# Designing a minibinder against the enamine deaminase RidA

The target is RidA, a YjgF/YER057c/UK114 family protein from Bacillales.

Target sequence: MAKVFDARRAIFIPATGGHPPKTEYRVAWGYENWGNPVPVTKVQMVYENVVAGRLSPSYPDETLDERAMILALDLVKKGYGTSSKKSRTVLVLKKLSPEKGRDTLFSEVEDEVMEMYQEIFTKPGSVLTVPVSIGLDKEIELEGNILAFILNVDVA

Starting binder: SEIEKARRVLEARKAFFRAKKAFRKAFLAYKASGYKDPKALKELEKREAIMLKKLEEWLKAAFRLLPKEQAKEIMEIAKRQLKKDIERLEQ

This is the structural model for those sequences.
């Protein structure tokens, strides 16, 4: 039996708070086929680059994870995200503070995202898919002094 | 091992990304001057040269240490992304 959910585009959100390391949410738009394909939006946990379709996502209260998921749902419906195994759209939310300029905050996000995806893609015994670049696609201001970074992570 | 080869290539990438951050900062300073401050321009040119040298070193490491097809992908991605980064800075 073929896979029921065919993700056509997705945005990945690094999980924060109490989840294990290398945990993400995958927010995807695609077709779900229980006999007839239906376009749906779906949120799934991802542990160490493996989608865990049977686990419900959870969003720790003290994090921005739920707000990021809500934004990503809207974005995938609007056509954001990628279906490629070689490129991943990543959404990171950060609270602005008076101590940091936006360029400094972006540099920190860039480092965090590169480090995380280096860990995800350079597993022992599996060699050769490495993160190569991180590019800022879009920056969105949200209510509550929250800045959303939409990044493209290209892998080789 | 293949992990050790990948690690060496990733360290060269890290050096390139560090140089790119310095270039980005210098570009924004020169842009903030209205593209008029010759001291900021000289700093930008210096940081660009360092960044391009680190890019070359990263690509050489990739071609020496990784399968040819992967090294070609790294080269194509890195060049494309750098062009996009510069275009964003110019906006």
């Amino acid at each position: 039996m073929a896979k029921v959910f065919d993700a056509r585009r997705a945005i990945f959100i690094p999980a924060t708070g109490g989840h294990p390391p290398k945990t993400e949410y995958r927010v995807a738009w695609g077709y779900e086929n229980w006999g007839n394909p239906v376009p749906v939006t779906k949120v799934q946990m991802v542990y160490e680059n493996v989608v865990a379709g049977r686990l419900s996502p959870s969003y720790p209260d003290e994090t921005l994870d739920e707000r990021a998921m809500i934004l990503a749902l809207d974005l995938v419906k609007k056509g954001y995200g990628t279906s490629s195994k070689k490129s991943r759209t990543v959404l990171v939310l950060k609270k602005l503070s008076p101590e940091k300029g936006r360029d400094t905050l972006f540099s920190e996000v860039e480092d965090e995202v590169m480090e995380m995806y280096q860990e995800i893609f350079t597993k022992p015994g599996s060699v050769l898919t490495v993160p190569v670049s991180i590019g800022l696609d879009k920056e969105i201001e949200l209510e509550g002094n929250i800045l959303a970074f939409i990044l493209n992570v290209d892998v080789a | 091992s293949e992990i050790e080869k990948a690690r060496r290539v990733l360290e060269a990438r890290k050096a390139f990304f560090r140089a790119k951050k310095a270039f980005r900062k210098a570009f924004l300073a020169y842009k903030a001057s209205g593209y008029k401050d010759p001291k900021a321009l000289k700093e930008l040119e210096k940081r660009e040269a360092i960044m391009l040298k680190k890019l070359e070193e990263w690509l050489k490491a990739a071609f020496r240490l990784l399968p040819k097809e992967q090294a070609k992908e790294i080269m194509e991605i890195a060049k494309r992304q750098l062009k996009k980064d510069i275009e964003r800075l110019e906006q």

All structures and binding effects below were computed from modelled interfaces, and none was measured.

## Step 1: E2->R + A6->S

Near the start of binder helix 1, E2 grazed the target's L128 and A6 grazed its V127. The variant ranked far worse than the starting design, which remained the current lead. It could not be placed reliably on the target, a result such faint contacts did little to explain.

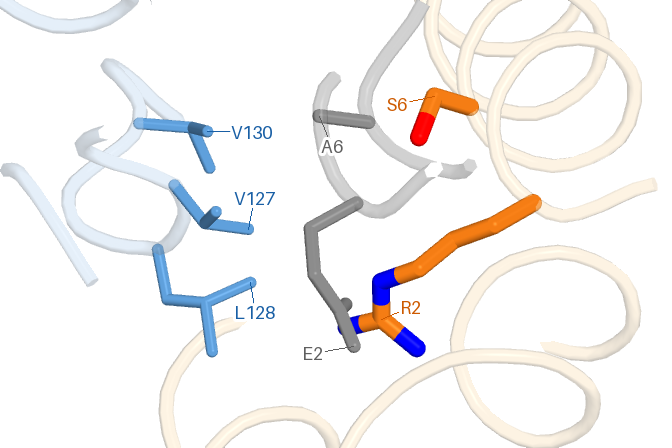
E2->R and A6->S laid onto the earlier pose near target V127, L128 and V130, with old side chains gray, new ones orange and target residues blue. In every panel, a dashed line is a polar contact in that particular model; the text goes by what most predictions agree on, which may be fewer bonds.

## Step 2: R18->N + E56->D

Neither R18 in helix 1 nor E56 in helix 2 touched the target consistently. The pair outperformed the starting design in silico by a wide margin and became the current lead. The new residues also stayed off the interface, so contacts did not account for the gain.

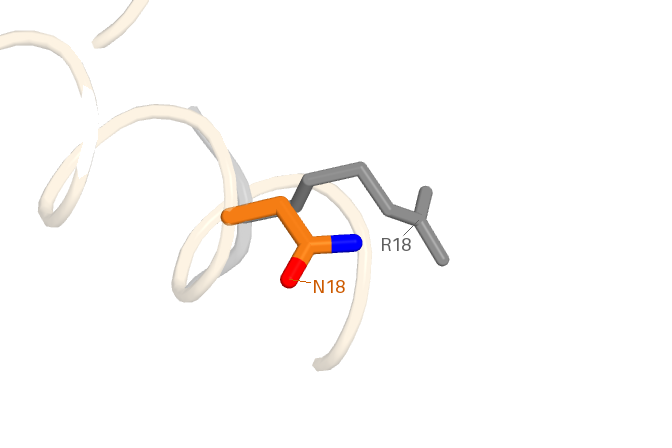
R18->N, with no target residue near enough to be drawn.

## Step 3: R13->S + R88->Y

R13 in helix 1 lay against target M114 and hydrogen-bonded to Q118 and the P131 backbone. R88 in helix 3 rested on target L136 and bonded to the D137 backbone.

These swaps were predicted to diminish binding sharply and were dropped. S13 only brushed P131. Y88 met target F106 and L136 and hydrogen-bonded to D103, while binder R24 lost its links to D103 and S107. Lost bulk at position 13 or the disturbance around R24 may have been responsible.

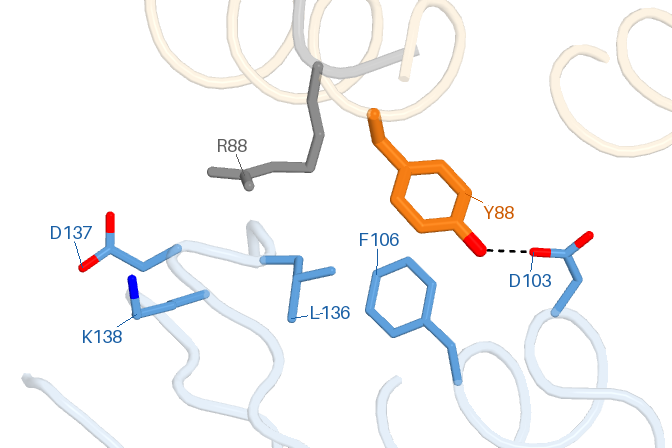
R88->Y among target D103, F106, L136, D137 and K138.

## Step 4: A6->M + R24->E

A6 lightly touched target V127. R24, further along helix 1, formed salt bridges with target D103 and E110, leaned on F106 and hydrogen-bonded to S107.

The variant was far inferior by the score, and the current lead stood. No dependable binding mode emerged. Placing a negative charge between acidic target residues was the likeliest cause, though it was not tested alone.

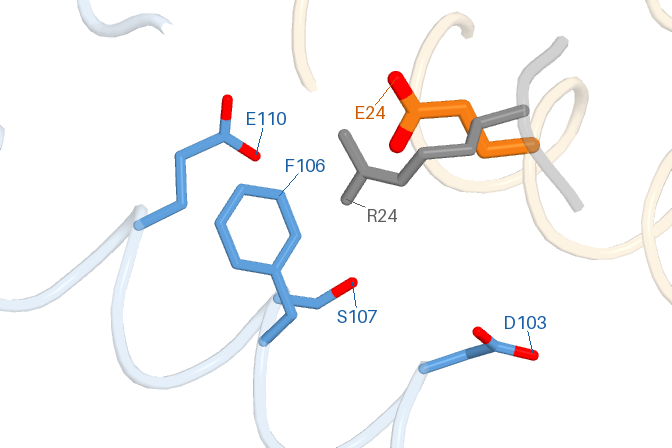
R24->E beside target D103, F106, S107 and E110.

## Step 5: K21->P + R24->N

K21 in helix 1 lay against target S107 and paired with D111, while R24 bridged D103 and E110. The swaps were expected to reduce affinity greatly and were discarded. The complex could not be modelled with confidence. Both positive charges facing this acidic target helix were gone, and proline probably also distorted the binder's helix.

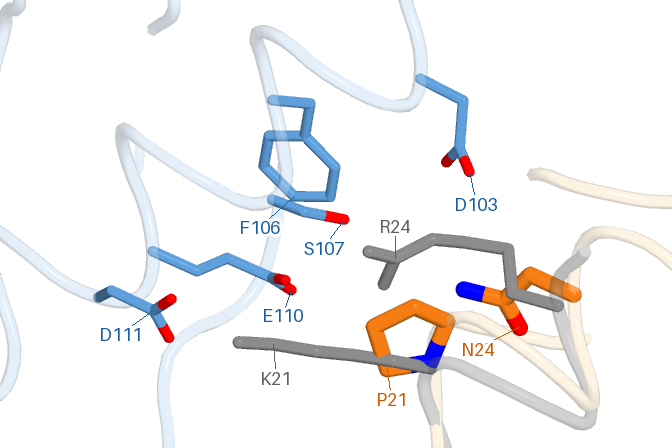
K21->P and R24->N laid onto the earlier pose near target D103, S107, E110 and D111.

## Step 6: E73->Y + R88->V

In helix 3, E73 formed a salt bridge with target K86 and touched A156, and R88 engaged L136 and the D137 backbone. This design ranked far worse than the current lead.

Y73 still met K86 and A156 but had no charge to pair with the lysine. V88 hardly reached L136, and binder Q70 lost its hold on A156. Losing polar links at both ends of the helix plausibly caused the decline.

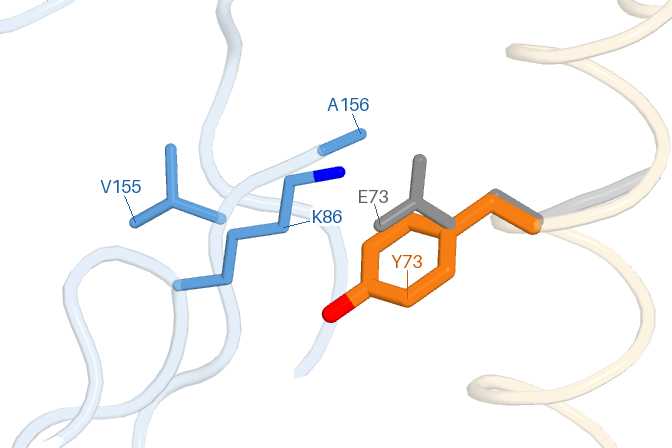
E73->Y next to target K86, V155 and A156.

## Step 7: L10->F + Q70->R

L10 in helix 1 sat against target V130. Q70 in helix 3 touched target A156 and hydrogen-bonded to the backbones of L128 and A156.

The pair underperformed badly in silico and was not kept. F10 lay against Q118 and T129 instead of V130, and R70 touched A156 without either backbone bond. Glutamine's amide, which can both donate and accept hydrogen bonds, may have suited that spot better, but the ring at position 10 could also have contributed.

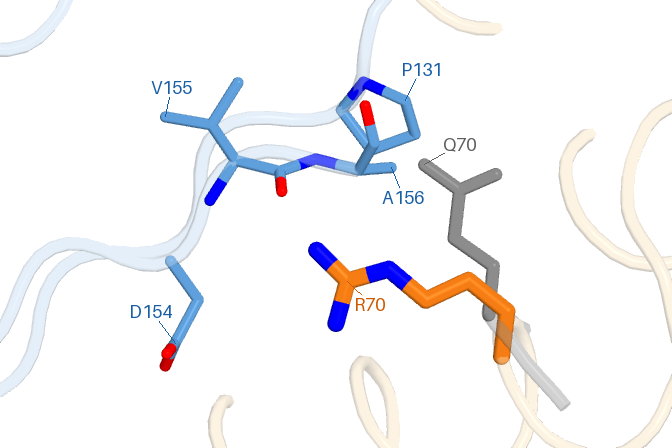
Q70->R near target P131, D154, V155 and A156, with the old binder laid onto the new pose.

## Step 8: A78->T + D85->E

Both helix 3 residues made only glancing contact, A78 with target V132 and D85 with G135. The variant was inferior by the score, leaving the current lead in place. T78 gained a hydrogen bond to target S133, but the longer E85 brought its charge close to target E110. Repulsion probably outweighed the new bond.

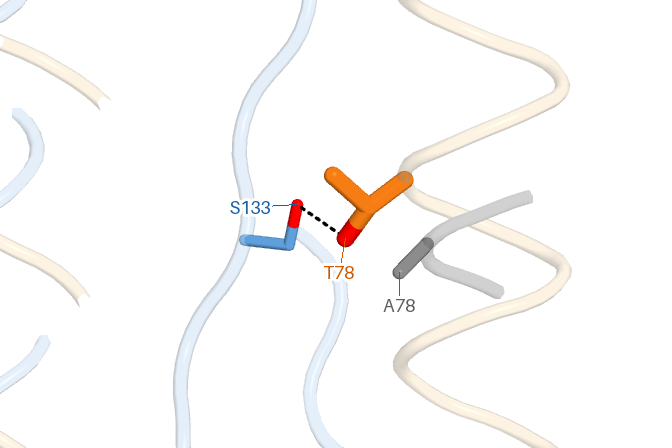
A78->T beside target S133.

## Step 9: W58->N + Q81->H

W58 in helix 2 rested on target V132, and Q81 in helix 3 lay along S133 and G135. A steep drop in affinity was predicted, so neither swap was retained. The binder found no convincing placement. A rigid histidine may have fitted the target strand poorly, or asparagine may have weakened helix 2.

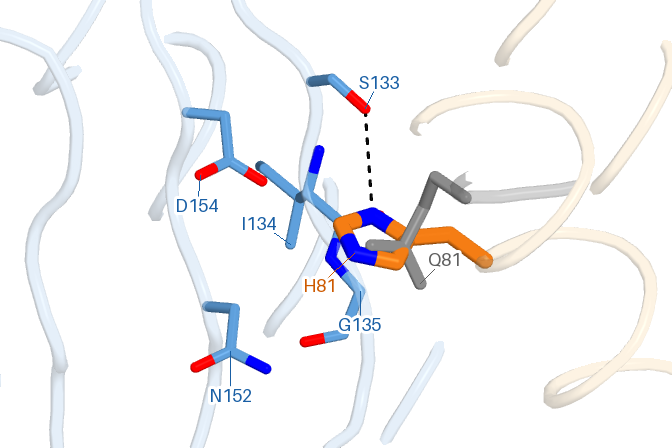
Q81->H near target S133, I134, G135, N152 and D154.

## Step 10: L28->A + I74->W

L28 in helix 1 touched target D103, and I74 in helix 3 sat on V132. The design ranked far worse, and the current lead was unchanged.

W74 spread across target P131, V132, S133, V155 and A156. However, A28 scarcely reached D103, and binder R24 lost its salt bridge to that residue. The extra coverage apparently could not offset a loosened acidic patch, or the large ring itself shifted the fit.

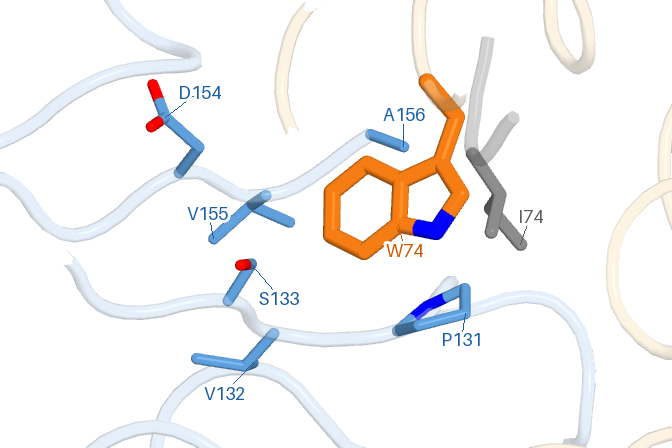
I74->W against target P131, V132, S133, D154, V155 and A156.

## Step 11: A6->F + I74->Y

A6 skimmed target V127, and I74 contacted V132. The variant ranked about level with the current lead and did not replace it.

F6 settled against target T129 and P131. Y74 covered P131, V132, S133 and A156 and hydrogen-bonded to the V132 backbone. Both rings were accommodated, but a broader interface brought no clear predicted benefit.

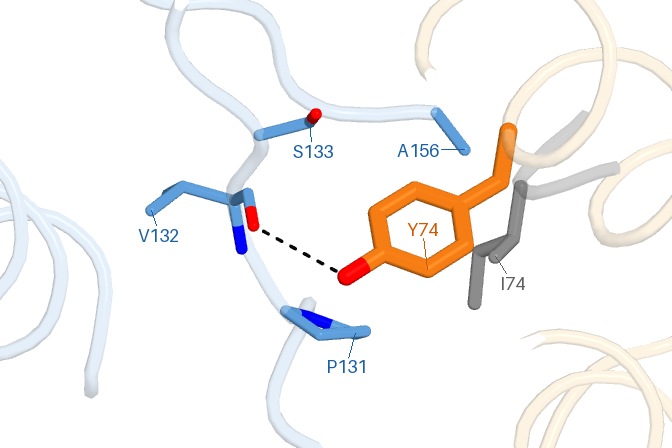
I74->Y against target P131, V132, S133 and A156.

## Step 12: R8->K + R13->L

In helix 1, R8 had no lasting contact with the target, whereas R13 touched M114 and bonded to Q118 and the P131 backbone. The pair was predicted to boost binding and became the current lead.

K8 remained off the interface. L13 gave up the hydrogen bonds and nestled against target M114 and V132, while binder I3 and L10 picked up contacts with K123, T122 and P131. This nonpolar patch probably suited a hydrophobic side chain, which the serine of step 3 had not supplied, although K8 may have shared the credit.

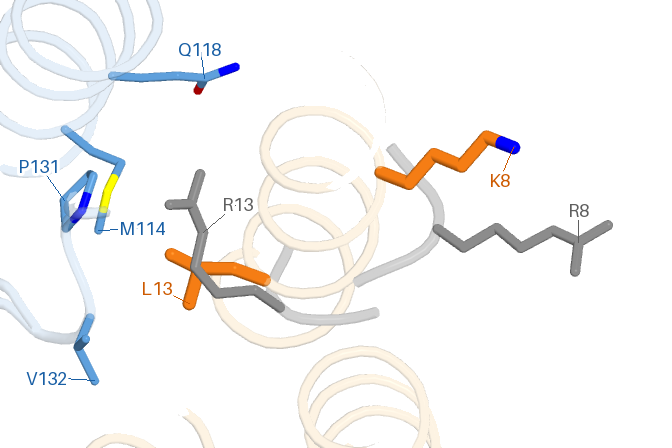
R8->K and R13->L, with target M114, Q118, P131 and V132.

## Step 13: R24->E + I77->V

R24 still bridged target D103 and E110 and leaned on F106. I77 in helix 3 lay against target V132 and D154. The variant fell far below the current lead by the score and was set aside. Its position on the target was uncertain. As in step 4, charge reversal was the main suspect, which left the effect of the smaller valine unclear.

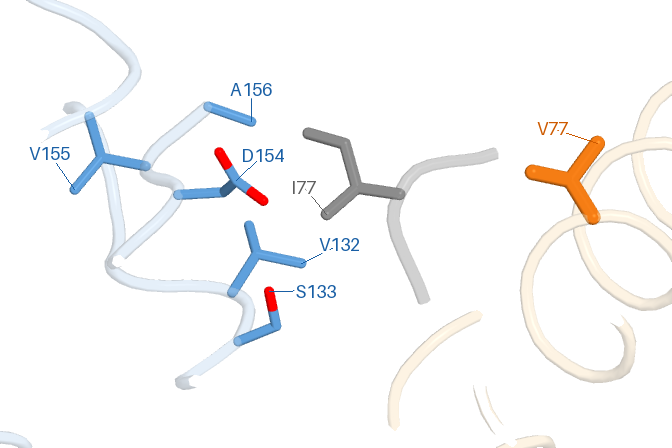
I77->V laid onto the earlier pose near target V132, S133, D154, V155 and A156.

## Step 14: K21->I + I77->Y

K21 hydrogen-bonded to target S107 and its backbone and paired with D111, while I77 contacted V132 and D154. The swaps were expected to reduce affinity severely and were not carried forward. No trustworthy complex was obtained. Isoleucine could make none of lysine's polar links, and tyrosine may have crowded the target strands.

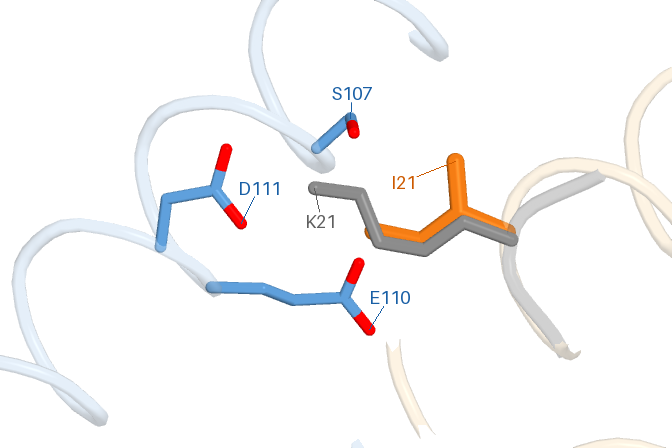
K21->I laid onto the earlier pose beside target S107, E110 and D111.

## Step 15: L28->F + I77->F

L28 rested on target D103, and I77 on V132 and D154. This pair heavily underperformed the current lead in silico and was rejected. The modelling again failed to settle on a binding mode. Both swaps preserved hydrophobicity, so ring size or shape was the more likely problem.

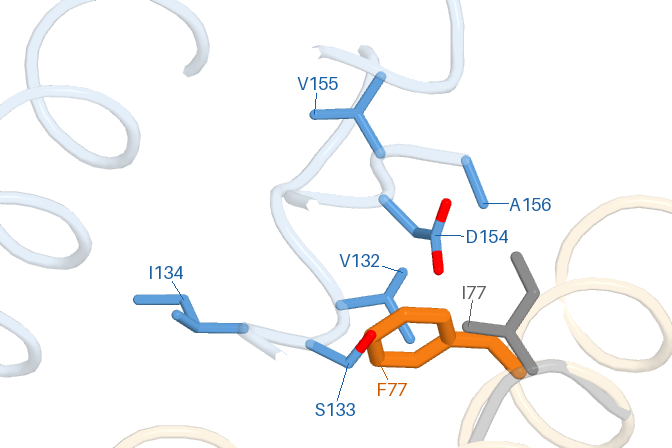
I77->F laid onto the earlier pose near target V132, S133, I134, D154, V155 and A156.

## Step 16: E11->A + W58->T

E11 in helix 1 made no persistent target contact, and W58 touched target V132. The variant ranked better and became the current lead.

Neither new residue engaged the target, and binder L13 exchanged target M114 for V130 while keeping V132. Tryptophan was thus dispensable here, suggesting that losing its contact did not by itself explain step 9. The gain had no clear explanation in the contacts, though alanine may have stabilized helix 1.

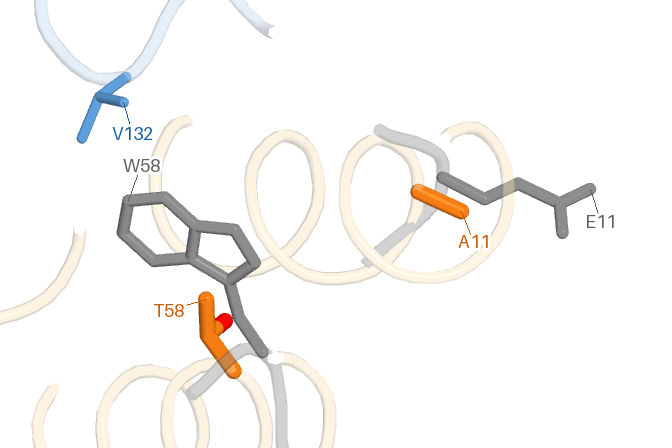
E11->A and W58->T, with target V132.

## The resulting design

The best design carried R18->N + E56->D + R8->K + R13->L + E11->A + W58->T. It ranked far better than the start, and its interface was predicted with confidence.

Final binder: SEIEKARKVLAALKAFFNAKKAFRKAFLAYKASGYKDPKALKELEKREAIMLKKLDETLKAAFRLLPKEQAKEIMEIAKRQLKKDIERLEQ

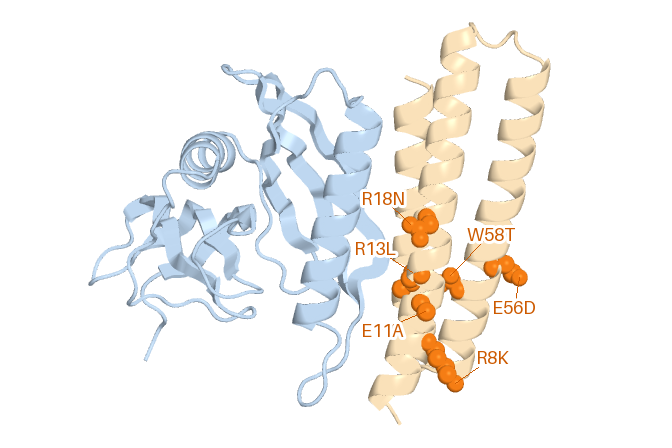
The whole final complex, with the target pale blue, the binder pale orange and side chains that differ from the start shown as orange spheres.

## What this target wants from a binder

The predictions favored positive charges at binder positions 21 and 24, facing target D103, E110 and D111, with L28 alongside. They also favored aliphatic side chains at binder positions 10, 13, 74 and 77 over the target strand around V130 and V132. Binder F17 covered target E110, M114 and I134, and I3 met the loop around K123, though neither was varied.

Along helix 3, the preferred designs kept their polar partners: binder Q70 with the target's L128 and A156 backbones, E73 with K86, Q81 along S133 and G135, and R88 with the D137 backbone.

Because swaps came in pairs, these preferences remained inferences. The predictions argued against removing the charge at binder position 21 or 24, extending an acid toward target E110, shrinking position 13 to serine, or resizing positions 28 and 77. Aromatic rings that added contacts gave no predicted advantage, whereas every improving step included a swap away from the interface.